# Tuning a minibinder against a DUF488 domain-containing protein from Bacilli

Target sequence: MAIKVKRIYDDKAEDDGVRVLVDRVWPRGISKENANLDEWLKNIGPTKELREWFNHDADKFEDFKKKYIKELENNDEQNEELKTLEGMVKDARKDVIILFGAKDEKHNQAVVLQSYLKDQGYK

Starting binder: YNPDPGDIYQAYYFFNNLDPTIEEGTEVRQQFRQAVLDDPALDADLKRDNLRDIEETFQKWLARKLQ

Folding the sequences together gives this model.
């Protein structure tokens, strides 16, 4: 079992166990049926203010990571959803896939969540 | 105007970084709205949430523009 990140548009793999979308707004061009999600953790995503500040600027990604982790630890709604995600990882028998819509596959909130969970000792 | 469908923040970029005129912003707001409305993959609830996000971004920008 591994924690992976994929664009929501990528095909579901046989080893995909838990599929969780972490965008605050549903991406266009994919239905709930075709997404094959186990959960949409819409409120785990970075706040609108943080997203506006980040603006997909790769040069800001290291600062974005720190700010987003601070939000996750200090904002009750985001923390509740983080706890839900942690429980899914703890209980999973197959891979946990953190899904996102953004075109930049290296500089997004799903990558931050993957890294955070691995640092906390989740698989 | 044809942003990547997975780039859910494109309205933020347009309104906040490109700083259009009110006429341009109003026209592009409708274009963002129409892309959501015409999307056969989105059910009514998803369309409503997408349209709400677009409208909130537009109104926030408009308020700053009018200051």
């Amino acid at each position: 079992m591994a924690i992976k990140v994929k664009r929501i548009y990528d095909d579901k793999a046989e080893d995909d166990g838990v599929r969780v979308l972490v965008d605050r707004v549903w991406p266009r061009g994919i239905s709930k049926e075709n997404a094959n999600l186990d959960e949409w953790l819409k409120n785990i995503g970075p706040t609108k203010e943080l997203r506006e500040w980040f603006n997909h600027d790769a040069d800001k990604f290291e600062d974005f990571k720190k700010k987003y982790i601070k939000e996750l630890e200090n904002n009750d709604e985001q923390n509740e959803e983080l706890k839900t995600l942690e429980g899914m990882v703890k209980d999973a028998r197959k891979d946990v896939i953190i899904l996102f819509g953004a075109k930049d596959e290296k500089h997004n909130q799903a990558v931050v969540l993957q890294s955070y969970l691995k640092d906390q000792g989740y698989k | 105007y044809n942003p990547d469908p997975g780039d859910i923040y494109q309205a933020y970029y347009f309104f906040n970084n490109l700083d259009p005129t009110i006429e341009e912003g109003t026209e592009v707001r409708q274009q963002f709205r129409q892309a959501v409305l015409d999307d056969p993959a989105l059910d009514a609830d998803l369309k409503r949430d997408n349209l709400r996000d677009i409208e909130e971004t537009f109104q926030k920008w408009l308020a700053r523009k009018l200051q």

Every statement about binding here comes from scoring predicted structures, so neither structures nor outcomes are measured.

## Trial 1

What happens with N16->R in the binder's helix 1 and L46->F in helix 3? The modelled interaction gets far weaker. N16 has no steady partner, but L46 rests against target W26, K32 and W40. A rigid ring may crowd that site, though the variant cannot be placed reliably.

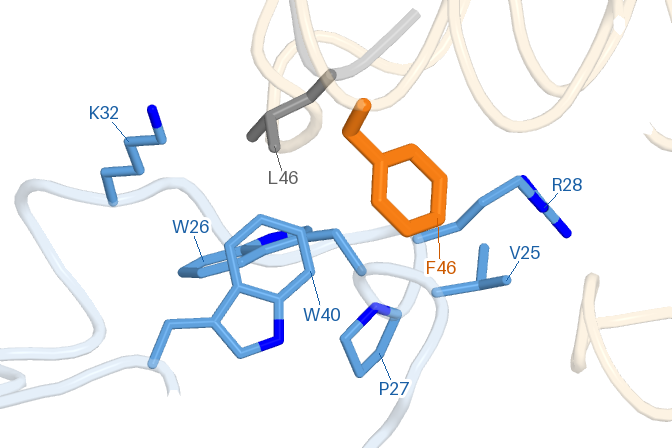
L46->F overlaid on the earlier pose near target W26, K32 and W40, with the old side chain gray, the new orange and target residues blue. The close-ups each come from a single predicted structure, whose polar contacts are dashed; the text goes by what most predictions agree on, which may be fewer bonds.

## Trial 2

How does helix 3 take D45->E, N50->H and D53->E? This variant scores above the start and becomes the incumbent. E45 gains a salt bridge to target K32. H50 keeps the hydrogen bond to the target's W26 backbone and adds packing against V25 and R28, while E53 pairs with target R51 as well as K48. Together these gains plausibly outweigh contacts lost at binder D4 and P5.

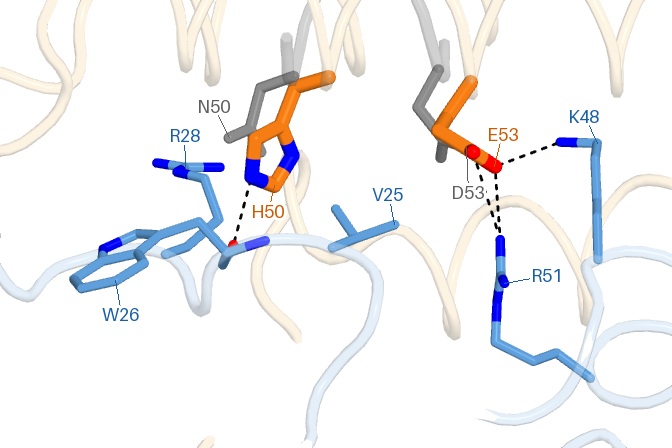
D53->E and N50->H with target V25, W26, R28, K48 and R51.

## Trial 3

What comes of the loop changes N2->I and D43->E, plus L46->R? The result scores far below the incumbent, with no dependable pose. Glutamate retains the charge that pairs D43 with target K32, so suspicion falls more on arginine, which brings a positive charge to leucine's spot beside that same lysine.

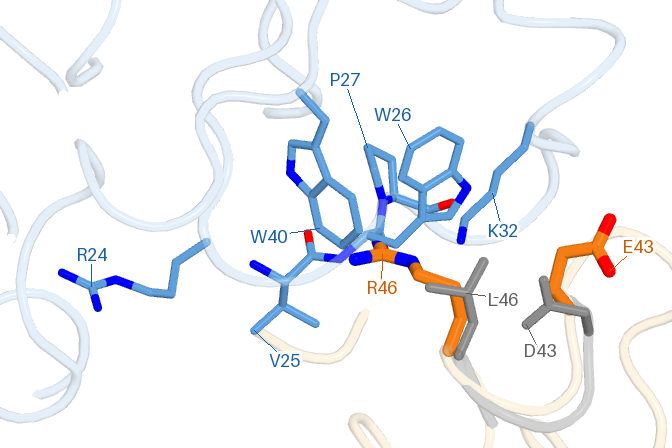
L46->R and D43->E on the earlier pose, near target W26, K32 and W40.

## Trial 4

Do G6->E and A41->E in the loops, with E53->D, help or hurt? The modelled interaction weakens. E6 only grazes target G101, and E41 keeps alanine's partners. D53 retains both salt bridges but loses touch with target V25. These contacts do not single out a cause.

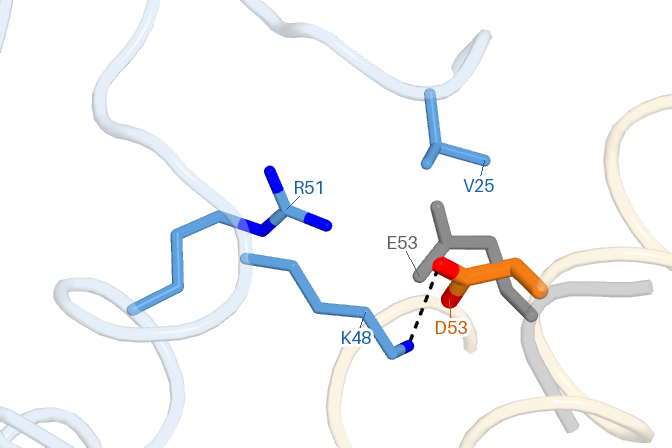
E53->D beside target V25, K48 and R51.

## Trial 5

What if Y9->Q in helix 1 accompanies H50->Y? The design falls far below the incumbent, and its placement is uncertain. Glutamine removes the ring lying against target R51 and H56, while tyrosine may be too large for histidine's place by target V25, W26 and R28.

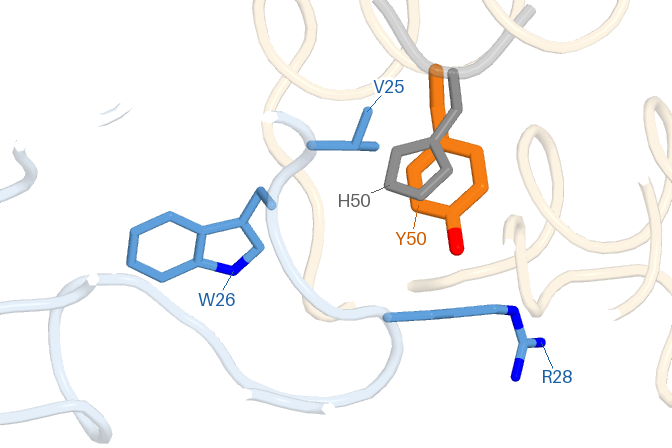
H50->Y beside target V25, W26 and R28.

## Trial 6

How do N16->E and, in helix 3, K60->R fare? They weaken the modelled interaction. R60 keeps the salt bridge to target E52 but sits near the target's positive K48, and E16 loses a faint contact with E52. Like-charge repulsion could explain the drop, which comes despite restored contacts at binder D4 and P5.

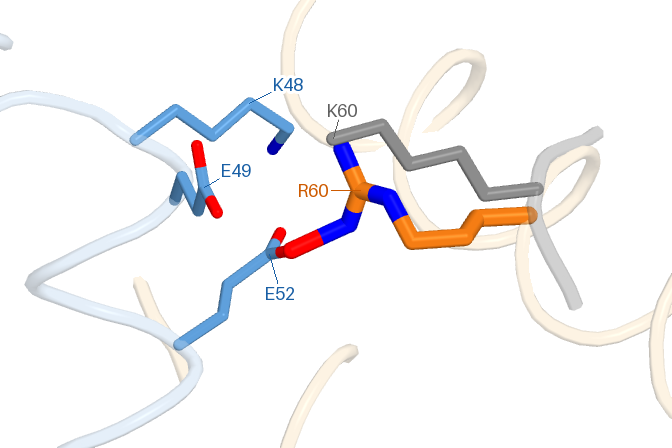
K60->R with target K48, E49 and E52.

## Trial 7

Where does the loop change D39->N lead when paired with L46->F? It lands far below the incumbent, without a trustworthy pose. Asparagine lacks the charge for D39's salt bridge to target R28. Phenylalanine at 46 again accompanies a large loss, which suggests a poor fit without proving one.

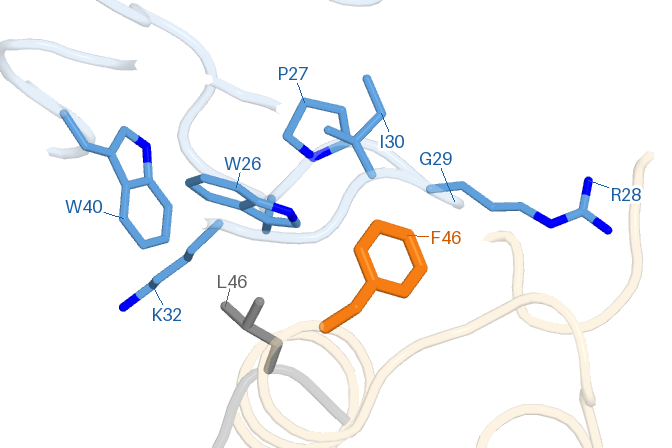
L46->F among target W26, P27, K32 and W40.

## Trial 8

What do P3->I in the opening loop and I8->L in helix 1 do? The modelled interaction gets stronger, and both carry forward. I3 finds no steady partner, whereas L8 settles against target V25, which isoleucine only brushed. Binder Y9 gains target N55, though Y12 loses its hydrogen bond to target R51. Leucine's different branching may suit this hydrophobic spot, but its effect is not isolated.

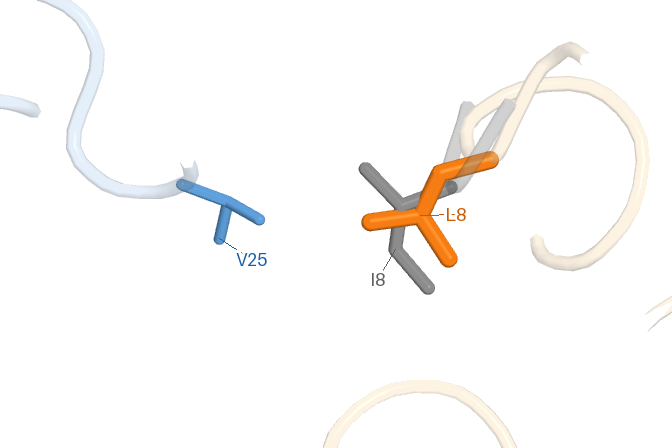
I8->L beside target V25.

## Trial 9

And G6->N together with E53->D? The pair scores above the incumbent and replaces it. N6 lies against target R28 and hydrogen-bonds to it, where glycine hardly made contact. D53 gives up target V25 but still bridges K48 and R51. Binder Y12 and N16 gain hydrogen bonds to target R51 and E52, respectively. Since E53->D also appears in the weaker trial 4, N6 seems the likelier contributor.

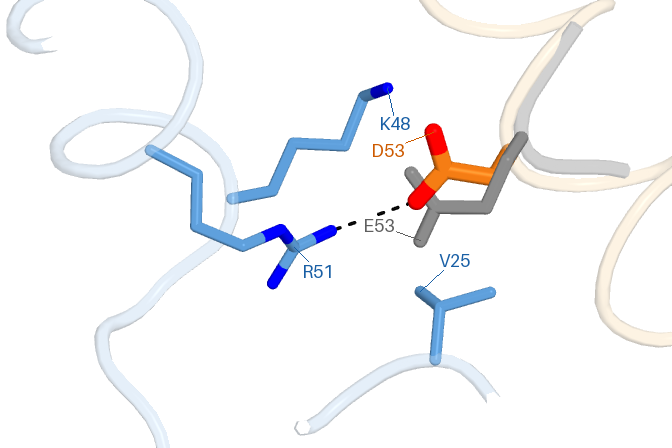
E53->D with target V25, K48 and R51.

## Trial 10

What follows from N6->W, A41->H and, in helix 2, V36->E? The modelled interaction is much weaker, with no reliable pose. Tryptophan replaces the amide bonded to target R28, and histidine adds bulk where alanine meets target G29, I30 and S31. Crowding along this target loop is a reasonable guess.

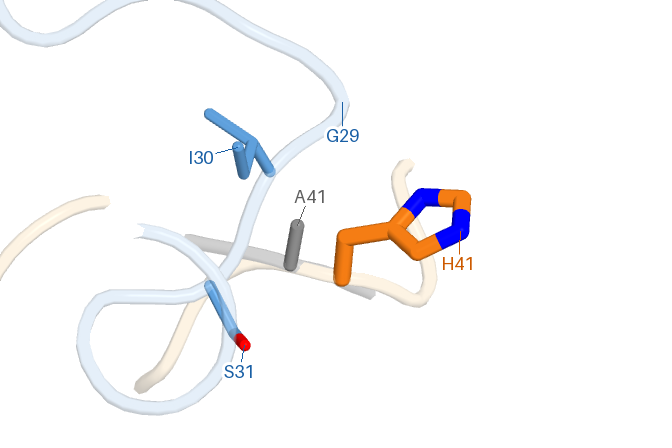
A41->H against target G29, I30 and S31.

## Trial 11

How does the binder respond to V36->L with D49->N in helix 3? It scores far below the incumbent and cannot be positioned with confidence. V36 only skims target R28, whereas D49 forms a salt bridge with target K42. Losing that charge may be costly, although leucine could also disturb the binder's own packing.

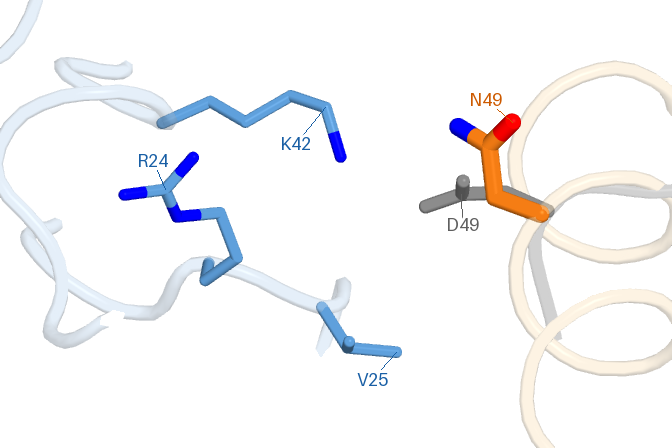
D49->N on the earlier pose, near target R24, V25 and K42.

## Trial 12

Which way do Y9->H and V36->E move things? The modelled interaction weakens sharply, leaving the pose in doubt. Binder Y9 spans target R51, N55 and H56, a surface the smaller histidine may cover poorly. Adding a charge in place of hydrophobic V36 could contribute too.

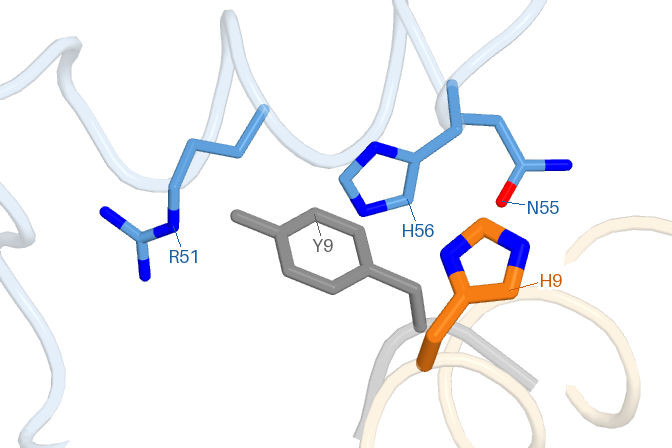
Y9->H beside target R51, N55 and H56.

## Trial 13

What about L8->K with L46->V? This pair ends up far below the incumbent. Lysine puts a charge where leucine meets target V25, and valine may be too short to reach across target W26, K32 and W40. Without a credible pose, both explanations remain inferences.

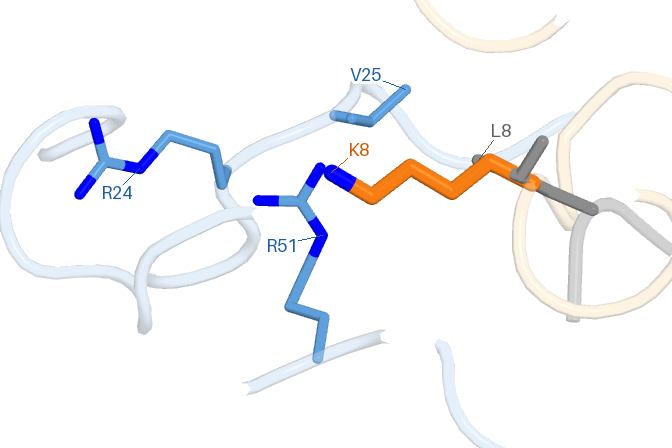
L8->K on the earlier pose, near target R24, V25 and R51.

## Trial 14

How do L8->F and, in helix 2, A35->G compare with the incumbent? They score below it. F8 reaches target R28 as well as V25, and G35 keeps the backbone hydrogen bond to R28. However, binder Y9 loses its packing on target R51, and Y12 its hydrogen bond there. The ring may shift helix 1, or glycine may loosen helix 2.

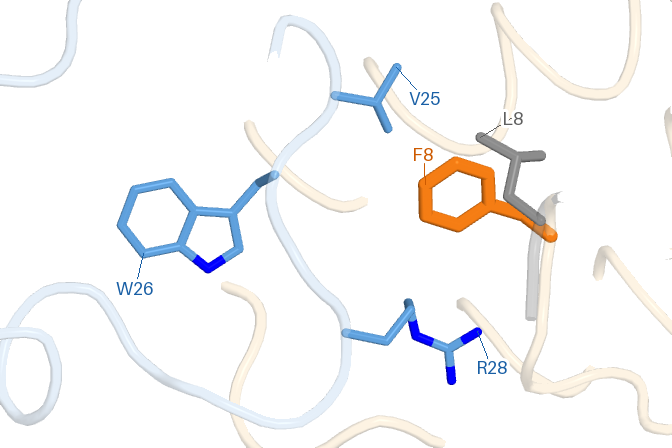
L8->F with target V25, W26 and R28.

## Trial 15

What is the effect of Y9->F, L46->M and D53->F? A far weaker modelled interaction results, with no settled pose. Phenylalanine cannot replace D53's salt bridges to target K48 and R51. The missing hydroxyl at 9 and the more flexible chain at 46 may also matter.

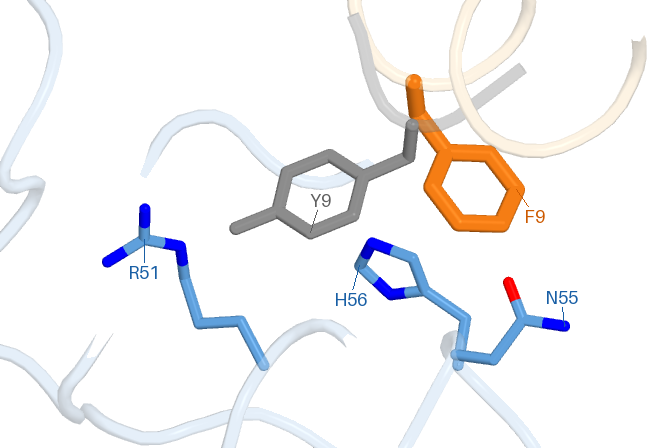
Y9->F beside target R51, N55 and H56.

## Trial 16

Where do Y13->R in helix 1 and the loop changes L42->F and D43->A leave the design? It sits far below the incumbent, its position unresolved. Y13 and L42 touch the target only lightly, so removing D43's salt bridge to target K32 is the most visible candidate cause.

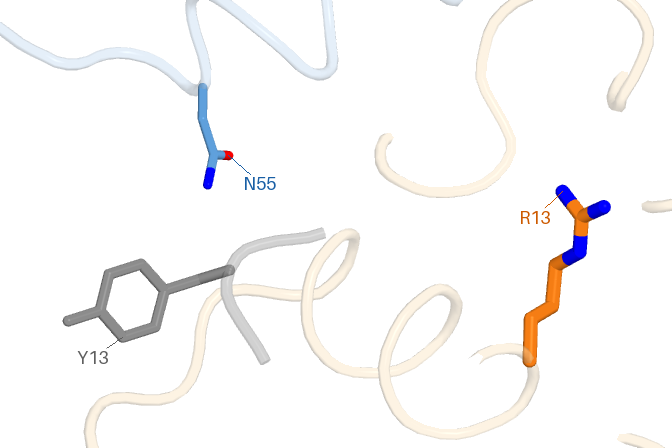
Y13->R on the earlier pose, near target N55.

## Trial 17

What happens when Y9->W, A41->N and L42->W come together? The modelled interaction gets much weaker, and no convincing pose emerges. All three add bulk, possibly too much: position 9 faces target R51, N55 and H56, while 41 and 42 line the target loop from W26 to S31.

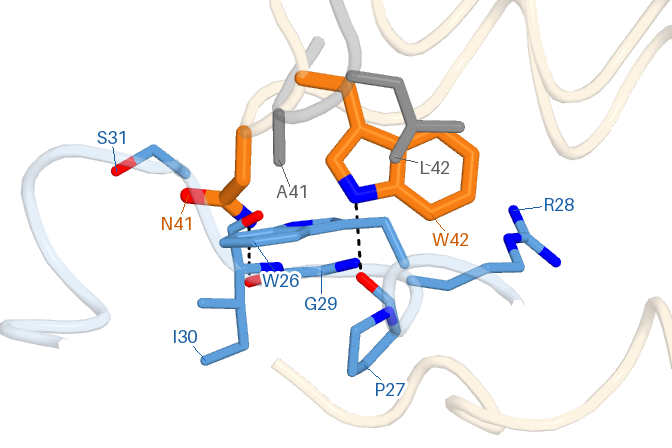
A41->N and L42->W along target W26 through S31.

## Trial 18

How does the loop change D7->S do alongside Y9->I and L42->F? The combination scores far below the incumbent, with uncertain placement. D7 merely brushes target K103, and L42's contacts are similarly light. Losing the broad ring of binder Y9 is a plausible, though unseparated, cause.

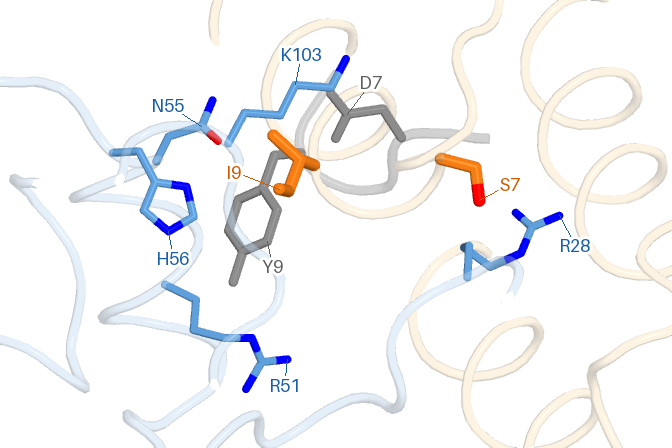
Y9->I and D7->S on the earlier pose, near target R28, R51, N55, H56 and K103.

## What this target wants

The best design comes from trial 9 and scores far above the start, with a confidently predicted interface. It carries P3->I, G6->N, I8->L, D45->E and N50->H, while position 53 is back to aspartate.

Final binder: YNIDPNDLYQAYYFFNNLDPTIEEGTEVRQQFRQAVLDDPALDAELKRDHLRDIEETFQKWLARKLQ

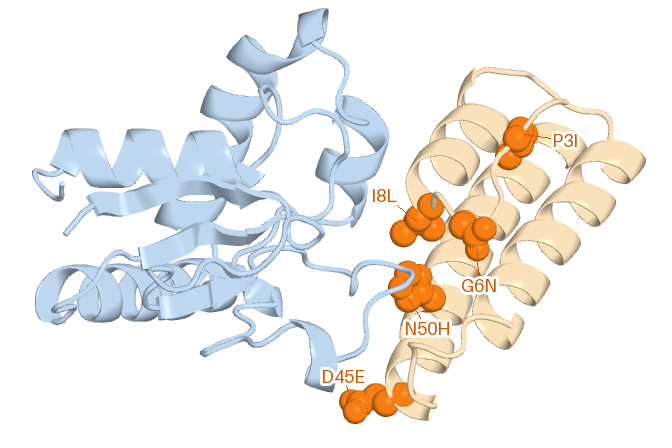
The final complex, with the target pale blue, the binder pale orange and side chains that differ from the start as orange spheres.

The predictions favor acidic side chains facing the target's positive ones: binder D39 with R28, D43 with K32, D49 with K42, and aspartate or glutamate at 53 with K48 and R51. The target's negative E52 instead takes binder K60 and hydrogen bonds from N16 and T57.

Packing appears to depend on size and shape. The favored binder has leucine at 8 against target V25, leucine at 46 against target W26 and W40, and tyrosines at 9 and 12 along the target helix bearing R51. The target loop from V25 to S31 is met by the binder's small A41, hydrogen-bonding N6 and H50, and the backbone of A35.

The predictions argue against neutralizing those acids, replacing binder Y9 or L46, putting a charge or ring at 8, and enlarging 41 or 42. Because every trial combines changes, these preferences are inferred from patterns rather than established one residue at a time.